# Reading an antibody interface on an Imm33-domain protein, one design at a time

## The starting design and how it sits

The target is a bacterial protein containing an immunity protein Imm33 domain, and the sequence used may be only one domain of it.

Target sequence: MGSNNYKLKSQDIKELVPSMGYCYASDTITVDGMKVGYMYREIRDDNDDSGWRFLSGTETEEYVEDDTNSMFFEVNVIANYDPAIIPYLKMRVGTELERVEGTDTFQAVEPE

The binder is an antibody Fv, a heavy-chain variable domain (HC) paired with a light-chain variable domain (LC).

Starting design: VH: QVQLQESGPGLVAPSQSLSITCTVSGFSLTRSYLNWVRQPPGKGLEWLGMIYPGGTTEYNSALKSRLSISKDNSKSQVFLKMNSLHTDDTARYYCARLMSSSGNYWGQGTTLTVSS VL: DIVLTQSPASLSASVGETVTITCRASGNLDIFLAWYQQKQGKSPQLLVYYLSKLADGVPSRFSGSGSGTQYSLKINSLQPEDFGSYYCQHSDNKLITFGGGTKLEIK

Computed backbone of the complex, before any changes:
């Protein structure tokens, strides 16, 4: 169903990154509390869009295609859920990263 | 730049149906959430519902049985329909993009009067 | 569903005064608490988001605060352009709720 309690509340959010617009994040991160496992930056939808999209990497194709399983957030909110993303947030449109399993580092996704 | 503009019938008789169109520009409906909000004269804001980027809708539970929101992405239009109107539905009706704190945009609203 | 109760429903104040408007939630809020200002005859405008962050162009005499179920908007040193109505707003991934509003009038 779509409506869930987010793990962090407004009063829990600290300013970890400057304002850079909104992003989309999977409910697996914000509701289920999983770490970001996959992040990519696409061409922005509008001037307020950072271009960033965040997934835990556990989502099925069906899950991702259901737009009720994700929501927009300011990028700083997702940085509060998983600070490991912060060093990568200035990378260019077209960036596609996956978390190195068991670490707080990300690596580029290579074309196969 | 982002713009939203509502258009509607202005005056409708009780028991009839309302149809209001929101025309948007400066962003894509395929990636945006759009909201309908109304305000009776001299009263507060009341959220009616929203449409997700993929077309899923959510409604104010008190009004859900009478509401239908849809869109046409190719025409950049979002539609509000409300059935079984009564005089309490007299209000200014807004469409709004409430996605981003920095990207919060409202139309100017259109007035609906429900009167015999 | 979250219910937002604003108080007072109306308030009279003079230019230069400091006022506080409150918003009480029926439960702990998710990450989106916002305040809107609506001047007579105009569309609502975002004033504060994420509890306390000012929207672009909003003067620093406005501040938002709160925790748990209690939230406030404070306006220091009222100016003539500050008179109008104020609404708190909460959203989650399905629903948006507005408070009942506070009308701020010149004394």

Residues are counted straight along each chain, not by an antibody numbering scheme. Binder residues carry the label HC or LC; residues without one belong to the target. The structures are predicted and so are the effects on binding: reasonable guesses from a model, with nothing measured.

In the starting model, the heavy chain covers an acidic face. HC Arg31 forms salt bridges with Glu42 and Asp45, and HC Arg97 does the same with Asp46 and Asp48. HC Tyr33 and HC Met99 lie against a greasy strand around Phe72, while the second heavy-chain loop meets Asp67 and Thr68. The light chain covers the target's N-terminal stretch and Ser10, with LC Tyr50 and LC Lys53 reaching Glu74 and Glu15.

Each design below modifies the parent, meaning the best design so far. A design predicted to bind better becomes the next parent; otherwise the parent stays.

## HC Gly54→Thr + HC Ser102→Gln + LC Ile31→Val

HC Gly54, in the second heavy-chain loop, makes a hydrogen bond to Asp67 through its backbone. HC Ser102, in the third, only grazes Asp48 and Glu74. LC Ile31, in the first light-chain loop, lies against Tyr6 and Lys9, and its backbone bonds to Ser10.

This design is predicted to be a much looser binder than the parent. The model settles on no reliable placement, so the new contacts can't be read. Valine is slightly smaller than isoleucine and may fill its site less well, but the three substitutions can't be separated.

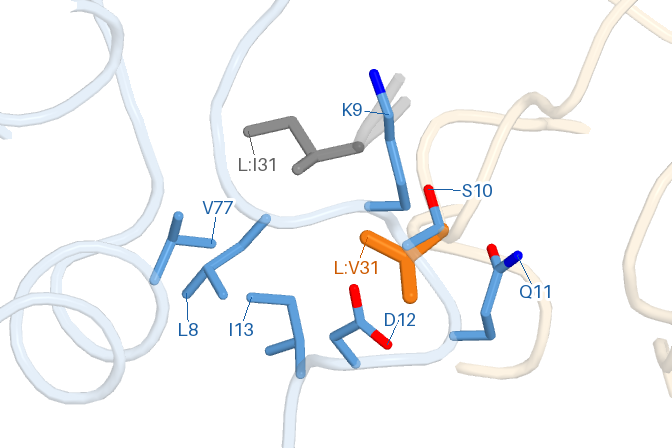
LC Ile31→Val laid onto the earlier design's pose, near Leu8, Lys9, Ser10 and Ile13, with the old side chain gray, the new one orange and the target's residues blue. These views use one predicted model apiece and draw its polar contacts as dashes; a bond that most other predictions lack is treated as absent in the text.

## HC Gly103→Asp + LC Asp30→Gly + LC Ile31→Arg

HC Gly103 brushes Asp48. LC Asp30 holds Lys9 in a salt bridge and hydrogen-bonds to Ser10, next to LC Ile31 with its contacts to Tyr6, Lys9 and Ser10.

Together, these substitutions are predicted to reduce affinity for the target sharply. The modelled complex is again too uncertain to show what replaces the old contacts. Like charges may contribute: the new arginine would sit near Lys9, and the new aspartate near Asp48.

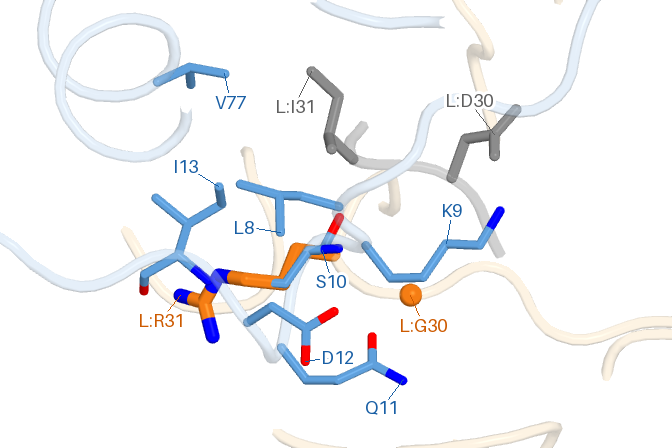
LC Asp30→Gly and LC Ile31→Arg laid onto the earlier design's pose, beside Lys9, Ser10, Asp12 and Ile13.

## HC Tyr33→Gln + HC Gly55→Ala + HC Arg97→Met + LC Phe32→Tyr

HC Tyr33 lies on Met71 and Phe72, HC Gly55 skims Asp67, and HC Arg97 pairs with Asp46 and Asp48. LC Phe32 rests on Phe73 and bonds to Ser10 through its backbone.

The parent is predicted to remain the better binder by a wide margin. No trustworthy interface emerges for the variant. One likely factor is charge, since an uncharged methionine can't form salt bridges with Asp46 and Asp48.

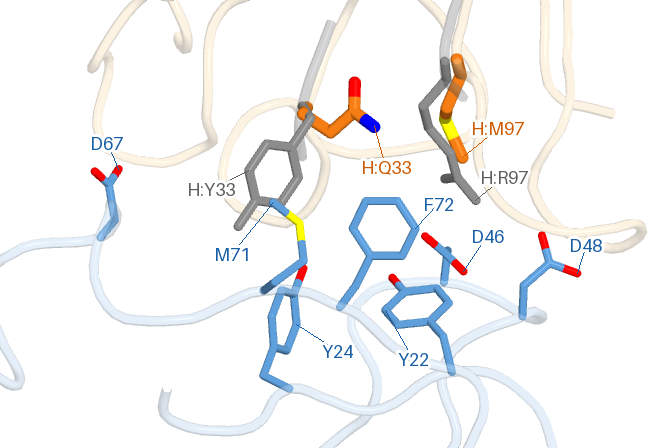
HC Tyr33→Gln and HC Arg97→Met laid onto the earlier design's pose, facing Asp46, Asp48, Met71 and Phe72.

## HC Arg31→His + LC Tyr50→Lys

HC Arg31 forms salt bridges with Glu42 and Asp45 and a backbone hydrogen bond to Tyr24, though it also sits near the like-charged Arg53. LC Tyr50 lies on Glu74 and Val77, and its side chain hydrogen-bonds to the backbone of Glu74.

The predicted verdict for binding is severe impairment. Where the new side chains would settle remains unclear. Histidine is mostly uncharged near neutral pH, so it may be a weaker partner for Glu42 and Asp45; the part played by LC Lys50 can't be told apart.

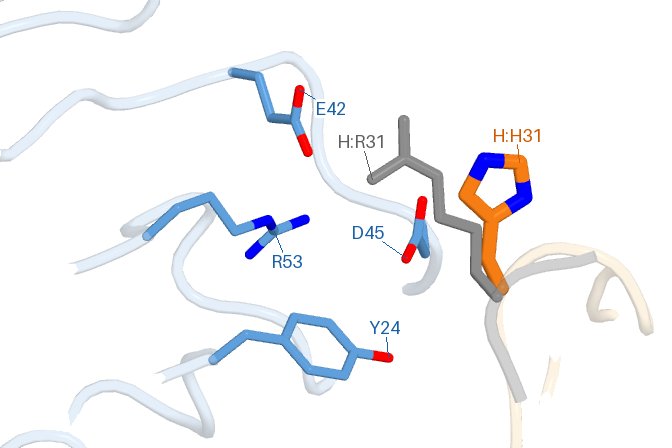
HC Arg31→His laid onto the earlier design's pose, with Tyr24, Glu42, Asp45 and Arg53.

## HC Gly54→Asp + LC Ile31→Leu

Both positions keep their original residues in the parent: HC Gly54 with its backbone bond to Asp67, and LC Ile31 against Tyr6 and Lys9.

This design, too, is predicted to bind far more loosely than the parent, and its modelled contacts are too unsure to interpret. An aspartate at HC 54 would bring a second negative charge close to Asp67, a plausible source of repulsion. Leucine is as greasy as isoleucine but shaped differently, and its share of the loss is unknown.

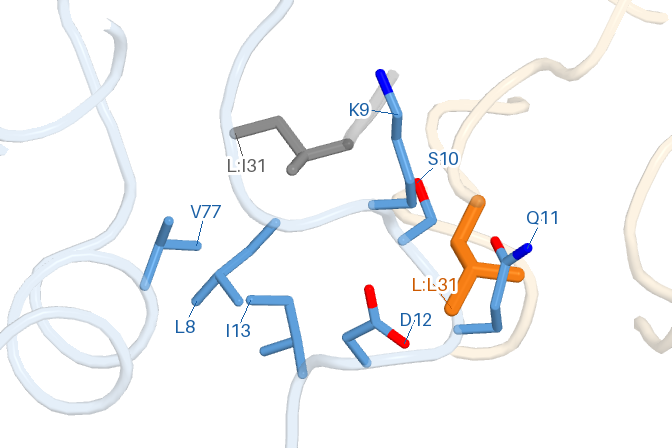
LC Ile31→Leu laid onto the earlier design's pose, near Leu8, Ser10, Ile13 and Val77.

## HC Tyr33→Val + LC Ile31→Tyr + LC Asn93→Gln

HC Tyr33 covers Met71 and Phe72, and LC Ile31 touches Tyr6, Lys9 and Ser10. LC Asn93, in the third light-chain loop, makes only light contact with Ser3, Asn4, Tyr6 and Met71.

The combined substitution is predicted to reduce affinity for the target by a large amount. The model offers no dependable view of the altered residues. Tyrosine is bulkier and more polar than isoleucine, which may suit the LC 31 site poorly, but the other two changes could matter as much.

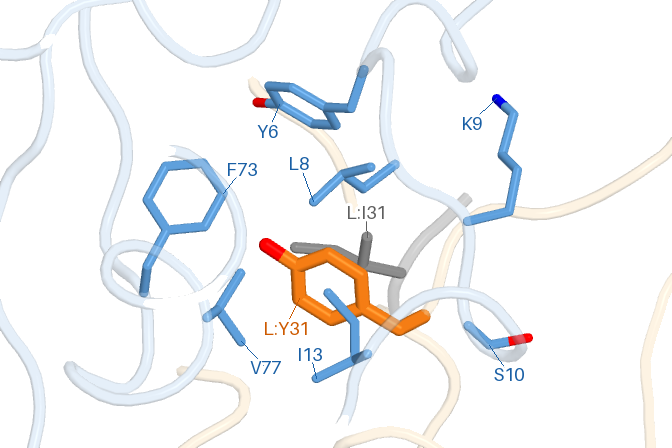
LC Ile31→Tyr among Tyr6, Leu8, Ser10, Ile13 and Phe73.

## HC Arg31→Lys + HC Tyr33→Phe + LC Ile31→Phe + LC Leu51→Ala

HC Arg31 engages Glu42, Asp45 and Tyr24; HC Tyr33 covers Met71 and Phe72; LC Ile31 touches Tyr6, Lys9 and Ser10. LC Leu51 lies against Gln11.

The parent is expected to stay much the better binder. The variant's interface can't be resolved with any confidence. Lysine keeps the positive charge at HC 31, so charge loss isn't the explanation there. Alanine's small side chain may give up contact at LC 51, but nothing isolates that effect.

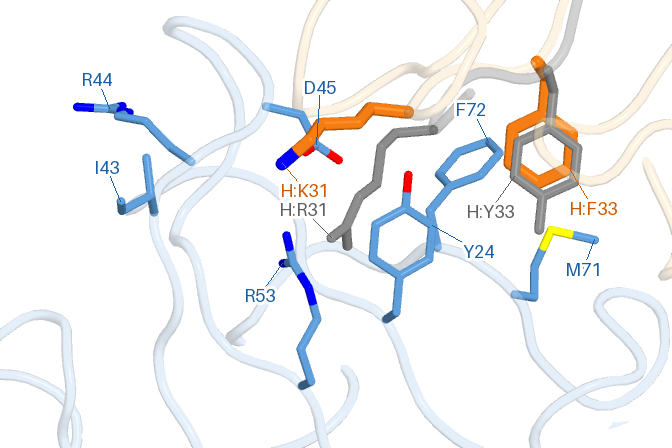
HC Arg31→Lys and HC Tyr33→Phe laid onto the earlier design's pose, near Asp45, Arg53, Met71 and Phe72.

## HC Pro53→Ser + HC Ser102→Pro

HC Pro53 just reaches Asp67. HC Ser102 makes slight contact with Asp48 and Glu74.

The predicted verdict for binding is improvement, and both substitutions carry forward into the new parent. HC Ser53 still only skims Asp67, while HC Pro102 now lies against Gly21 and Asp48. Elsewhere, HC Thr56 gains a backbone bond to Asp67 and LC Lys53 a salt bridge with Glu74, while LC Asp30 loses a backbone bond to Ser10. The extra contact from proline may help, though the pair was never split.

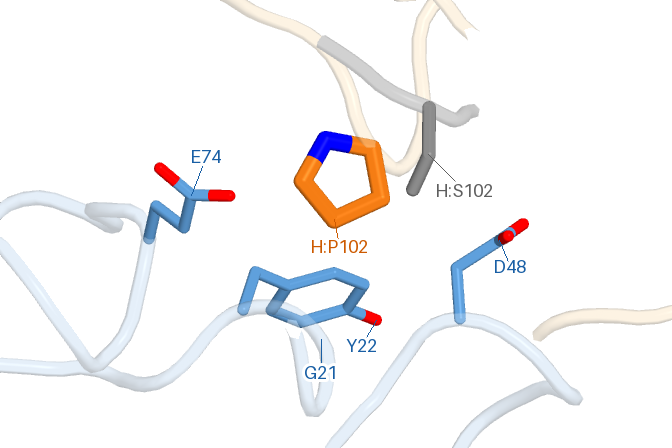
HC Ser102→Pro beside Gly21, Tyr22, Asp48 and Glu74.

## HC Gly54→Lys + LC Ser52→Asn + LC Ser91→Val

HC Gly54 still offers only its backbone to Asp67. LC Ser52 and LC Ser91 have no lasting contact with the target.

This design is predicted to be a looser binder than the parent. Yet HC Lys54 forms a salt bridge with Glu65, lies along Asp67 and keeps the backbone bond. The neighboring HC Ser53 also bonds to Asp67, whereas HC Gly55 and HC Thr56 lose their backbone bonds to it and HC Tyr33 leaves Met71. Those losses may outweigh the new charge pair; the two light-chain substitutions still touch nothing lasting.

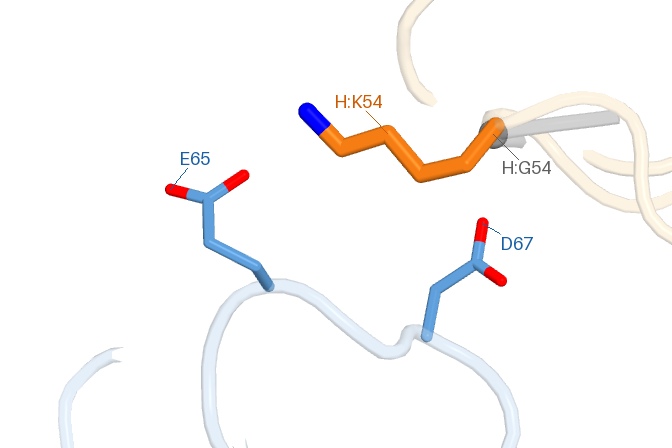
HC Gly54→Lys facing Glu65 and Asp67.

## HC Tyr33→Leu + HC Tyr52→Leu + HC Gly54→Lys + LC Asp92→Glu

In the parent, HC Tyr33 covers Met71 and Phe72 and hydrogen-bonds to the backbones of Asp67 and Ser70. HC Tyr52 lies on Asp67 and Thr68, HC Gly54 bonds to Asp67, and LC Asp92 grazes Gly2 and Ser3.

The four substitutions together are predicted to enhance affinity for the target, and all are kept. HC Leu33 retains Phe72 but gives up the hydrogen bonds, HC Leu52 holds the same two neighbors, and LC Glu92 still touches only lightly. HC Lys54 again pairs with Glu65, an attraction of opposite charges that may contribute, but it can't take sole credit.

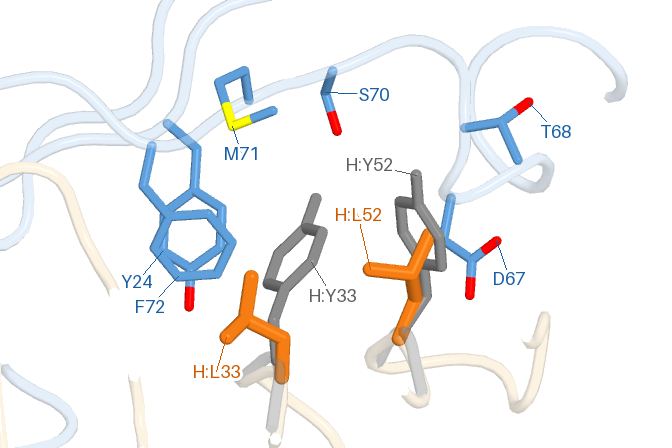
HC Tyr33→Leu and HC Tyr52→Leu near Asp67, Thr68, Met71 and Phe72.

## HC Phe27→Tyr + HC Ser28→Gln + LC Asp30→Pro + LC Tyr49→Thr

HC Phe27 grazes Asp45 and Asp46, and HC Ser28 bonds to Asp45 through its backbone. LC Asp30 pairs with Lys9 and touches Tyr6; LC Tyr49 hydrogen-bonds to Glu74 and lies against it.

The parent is predicted to be matched, not beaten, so it stays. HC Tyr27 behaves like phenylalanine, HC Gln28 and LC Thr49 lose their contacts, and LC Pro30 keeps only faint ones. LC Leu51 gains contact with Gln11. Uncharged proline can't hold Lys9, yet the predicted cost is negligible, so that salt bridge may matter little.

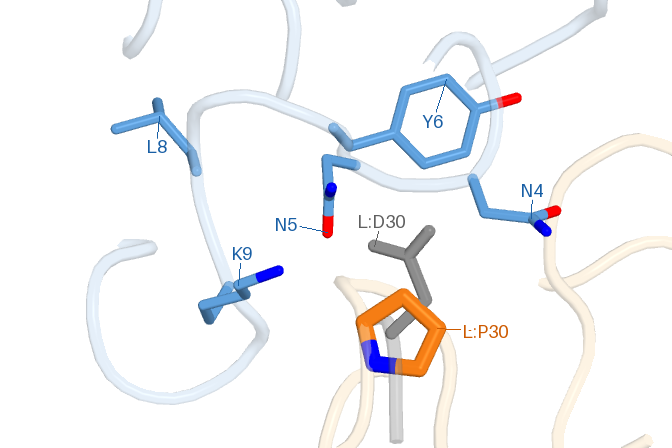
LC Asp30→Pro near Asn4, Tyr6, Leu8 and Lys9.

## HC Leu34→Val + LC Phe32→Leu + LC Leu51→Val

HC Leu34 has no lasting contact with the target. LC Phe32 lies on Tyr6 and Phe73, and LC Leu51 on Ser10.

The predicted verdict is improvement, and all three substitutions join the parent. LC Leu32 keeps Tyr6 but leaves Phe73, LC Val51 stays on Ser10, and LC Asp30 lets go of Lys9. These contacts don't explain the gain; they show only that smaller greasy side chains are tolerated here.

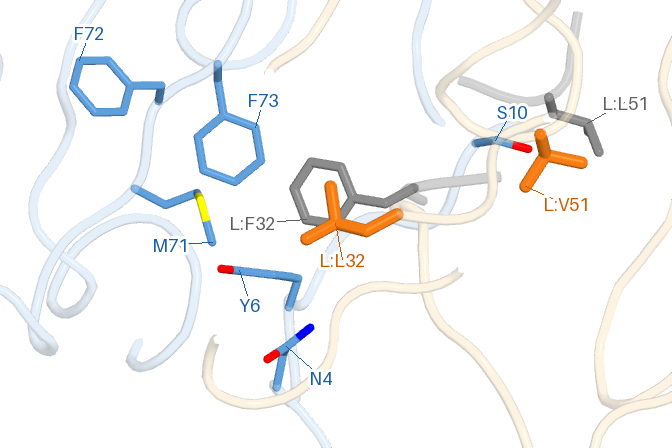
LC Phe32→Leu and LC Leu51→Val near Tyr6, Ser10, Phe72 and Phe73.

## HC Gly26→Asn + HC Ser28→Leu + HC Leu52→Tyr + HC Glu58→Thr

HC Gly26 skims Asp45 and Asp46, HC Ser28 bonds to Asp45 through its backbone, HC Leu52 covers Asp67 and Thr68, and HC Glu58 grazes Thr68.

This design is predicted to be looser than the parent. HC Tyr52 finds the same neighbors as leucine, but HC Leu28 loses the backbone bond and HC Thr58 touches nothing lasting. HC Thr56 also loses its hydrogen bond to Asp67 and its contact with Thr68. Fewer polar contacts around Asp45 and Asp67 may account for the drop.

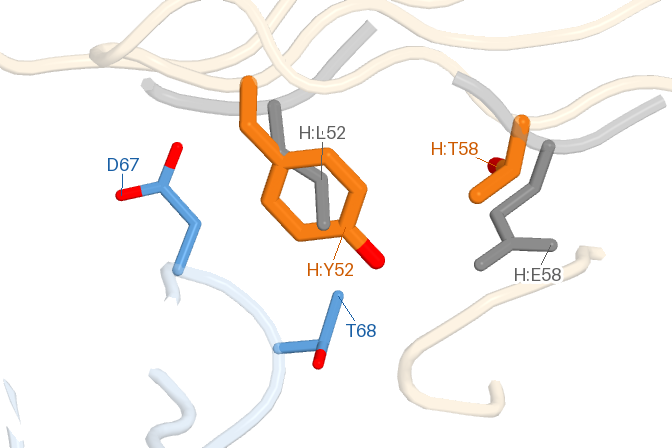
HC Leu52→Tyr and HC Glu58→Thr near Asp67 and Thr68.

## HC Arg97→Tyr + LC Ile31→Met

HC Arg97 now pairs with Asp46 alone, and LC Ile31 lies on Ser10 and Ile13.

The two substitutions are predicted to reduce affinity for the target greatly. The model gives no firm position for either new side chain. Tyrosine lacks arginine's positive charge, so the pairing with Asp46 can't be kept; whether methionine adds to the harm is unknown.

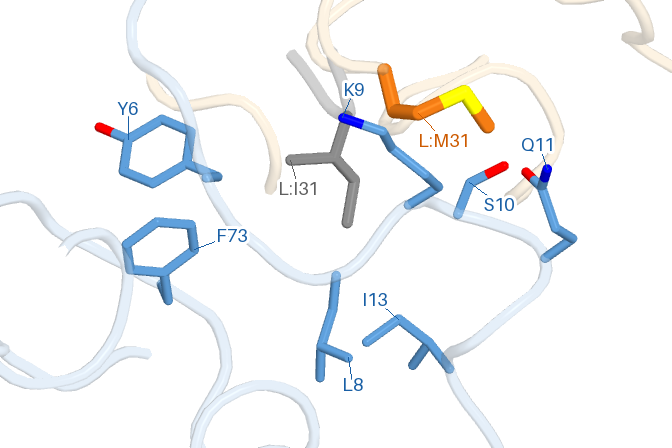
LC Ile31→Met laid onto the earlier design's pose, near Tyr6, Ser10, Ile13 and Phe73.

## LC Tyr50→Phe + LC Ser52→Thr + LC Glu92→Leu

LC Tyr50 lies on Glu74 and Val77 and hydrogen-bonds to the backbone of Glu74. LC Ser52 is idle, and LC Glu92 now hydrogen-bonds to the backbone of Ser3.

The parent is predicted to remain the better binder. LC Phe50 keeps only Val77, LC Leu92 touches Ser3 without the hydrogen bond, and LC Thr52 stays idle. LC Tyr49 and LC Lys53 also leave Glu74. New salt bridges from HC Arg31 to Asp49 and LC Asp30 to Lys9 don't compensate. Phenylalanine and leucine lack the polar groups needed for the lost side-chain bonds, a likely part of the cost.

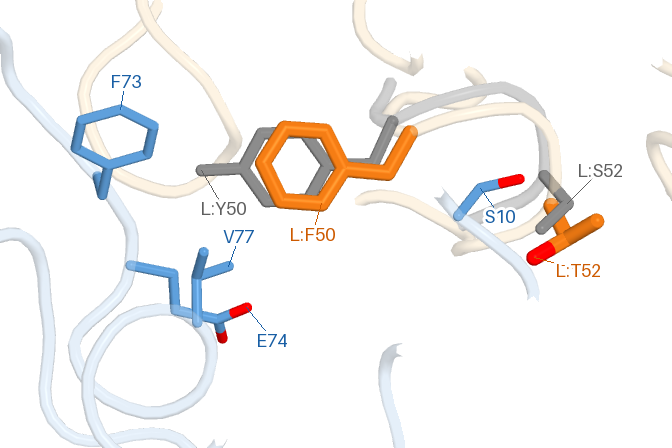
LC Tyr50→Phe and LC Ser52→Thr near Ser10, Phe73, Glu74 and Val77.

## HC Leu52→Tyr + HC Arg97→His + LC Ile31→Trp

HC Leu52 covers Asp67 and Thr68, HC Arg97 pairs with Asp46, and LC Ile31 touches Ser10 and Ile13.

The predicted verdict is severe impairment. LC Trp31 spreads over seven target residues, including Tyr6, Phe73 and Tyr81, and HC Tyr52 keeps its neighbors. But HC His97 turns to Phe72 and drops the salt bridge, while HC Arg31 loses a bond to the backbone of Ile43. Losing charge pairing at Asp46 may cost more than the tryptophan's broad contact returns.

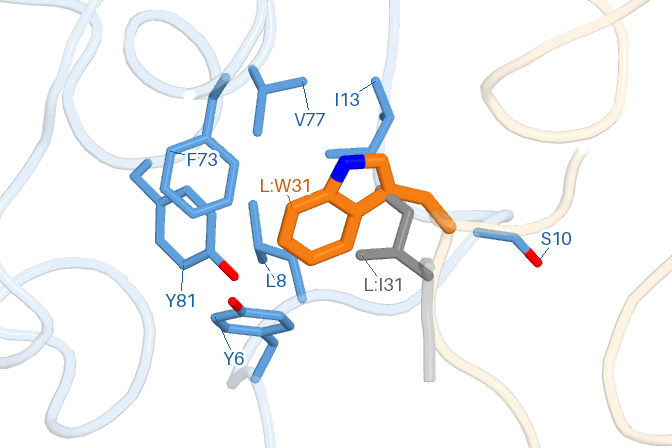
LC Ile31→Trp among Tyr6, Leu8, Ile13, Phe73, Val77 and Tyr81.

## HC Ser32→Asp + HC Thr56→Val + HC Tyr105→Gly

HC Ser32 grazes Asp45 and Phe72. HC Thr56 hydrogen-bonds to Asp67 and lies on Thr68; HC Tyr105 hydrogen-bonds to Asp48 and lies against it.

This design is predicted to be a far looser binder than the parent, with no interface clear enough to read. Aspartate would add negative charge near Asp45, while valine and glycine can't supply the lost side-chain hydrogen bonds. Any of these may contribute.

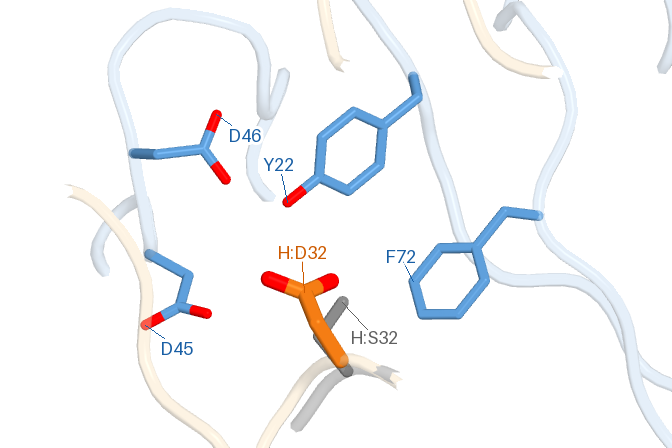
HC Ser32→Asp laid onto the earlier design's pose, near Asp45, Asp46 and Phe72.

## HC Gly103→His + LC Tyr50→Ala + LC Val51→Ser + LC Glu92→Tyr

HC Gly103 skims Asp48, LC Tyr50 holds Glu74 and Val77, LC Val51 lies on Ser10, and LC Glu92 bonds to the backbone of Ser3.

Together the substitutions are predicted to reduce affinity for the target strongly. HC His103 gains contacts with Tyr22, Asp48 and Glu74, and LC Tyr92 with Asn4 and Asn5. LC Ala50 and LC Ser51, however, touch nothing lasting, and LC Leu32 leaves Tyr6. The small replacements probably give up too much contact in the middle of the light-chain surface.

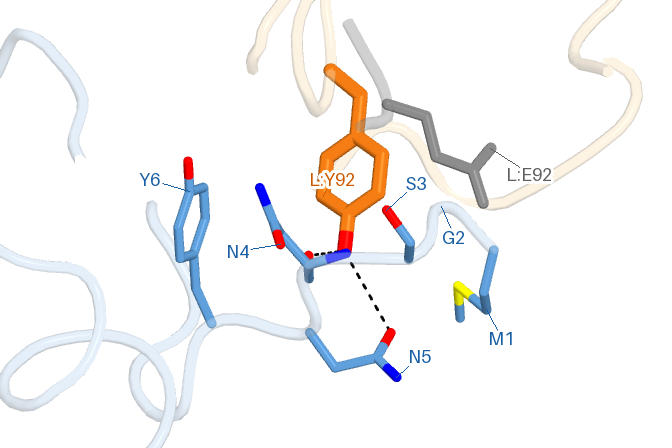
LC Glu92→Tyr near Gly2, Ser3, Asn4, Asn5 and Tyr6.

## The best design

The overall best is the parent formed by HC Leu34→Val + LC Phe32→Leu + LC Leu51→Val, added to the six substitutions carried before them. It is predicted to bind far more tightly than the starting design.

Final design: VH: QVQLQESGPGLVAPSQSLSITCTVSGFSLTRSLVNWVRQPPGKGLEWLGMILSKGTTEYNSALKSRLSISKDNSKSQVFLKMNSLHTDDTARYYCARLMSSPGNYWGQGTTLTVSS VL: DIVLTQSPASLSASVGETVTITCRASGNLDILLAWYQQKQGKSPQLLVYYVSKLADGVPSRFSGSGSGTQYSLKINSLQPEDFGSYYCQHSENKLITFGGGTKLEIK

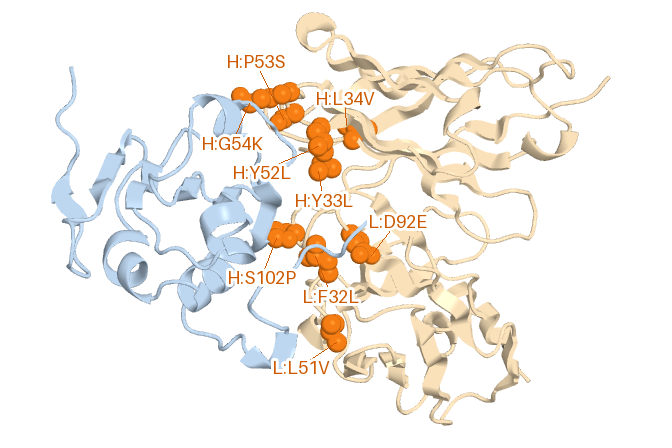
The whole final complex, with the target pale blue, the binder pale orange and the side chains that differ from the start shown as orange spheres.

## What this target wants from a binder

The predictions favor positive charge against the target's acidic patches. HC Arg97 faces Asp46, and every design replacing it, with methionine, tyrosine or histidine, is predicted to do far worse. HC Arg31 serves Glu42 and Asp45; histidine and even lysine appear only in poor designs. HC Lys54 reaches Glu65 and Asp67 and is part of the best design, though it also appears in a weaker one. Extra negative charge near these patches is best avoided.

Around Asp67 and Thr68, leucine at HC 52 and threonine at HC 56 are favored, the latter for its hydrogen bond as well as its contact. HC Leu33 and HC Met99 supply greasy contact with Phe72.

On the light chain, LC Tyr50 looks valuable for both its ring and its hydrogen bond to Glu74: lysine, phenylalanine and alanine all accompany losses. LC Ile31 is best left alone, since seven different replacements all sit in weaker designs, even the tryptophan that touches much more. LC 51 favors a modest greasy residue such as valine over alanine or serine, and LC Glu92 suits the backbone of Ser3. LC Asp30 seems more negotiable, as proline appears in a design predicted to match its parent.

Most of these substitutions were tested in groups, so each lesson is a lean, not a proof. The broadest one is that the predictions reward well-matched charge and fit over sheer amount of contact.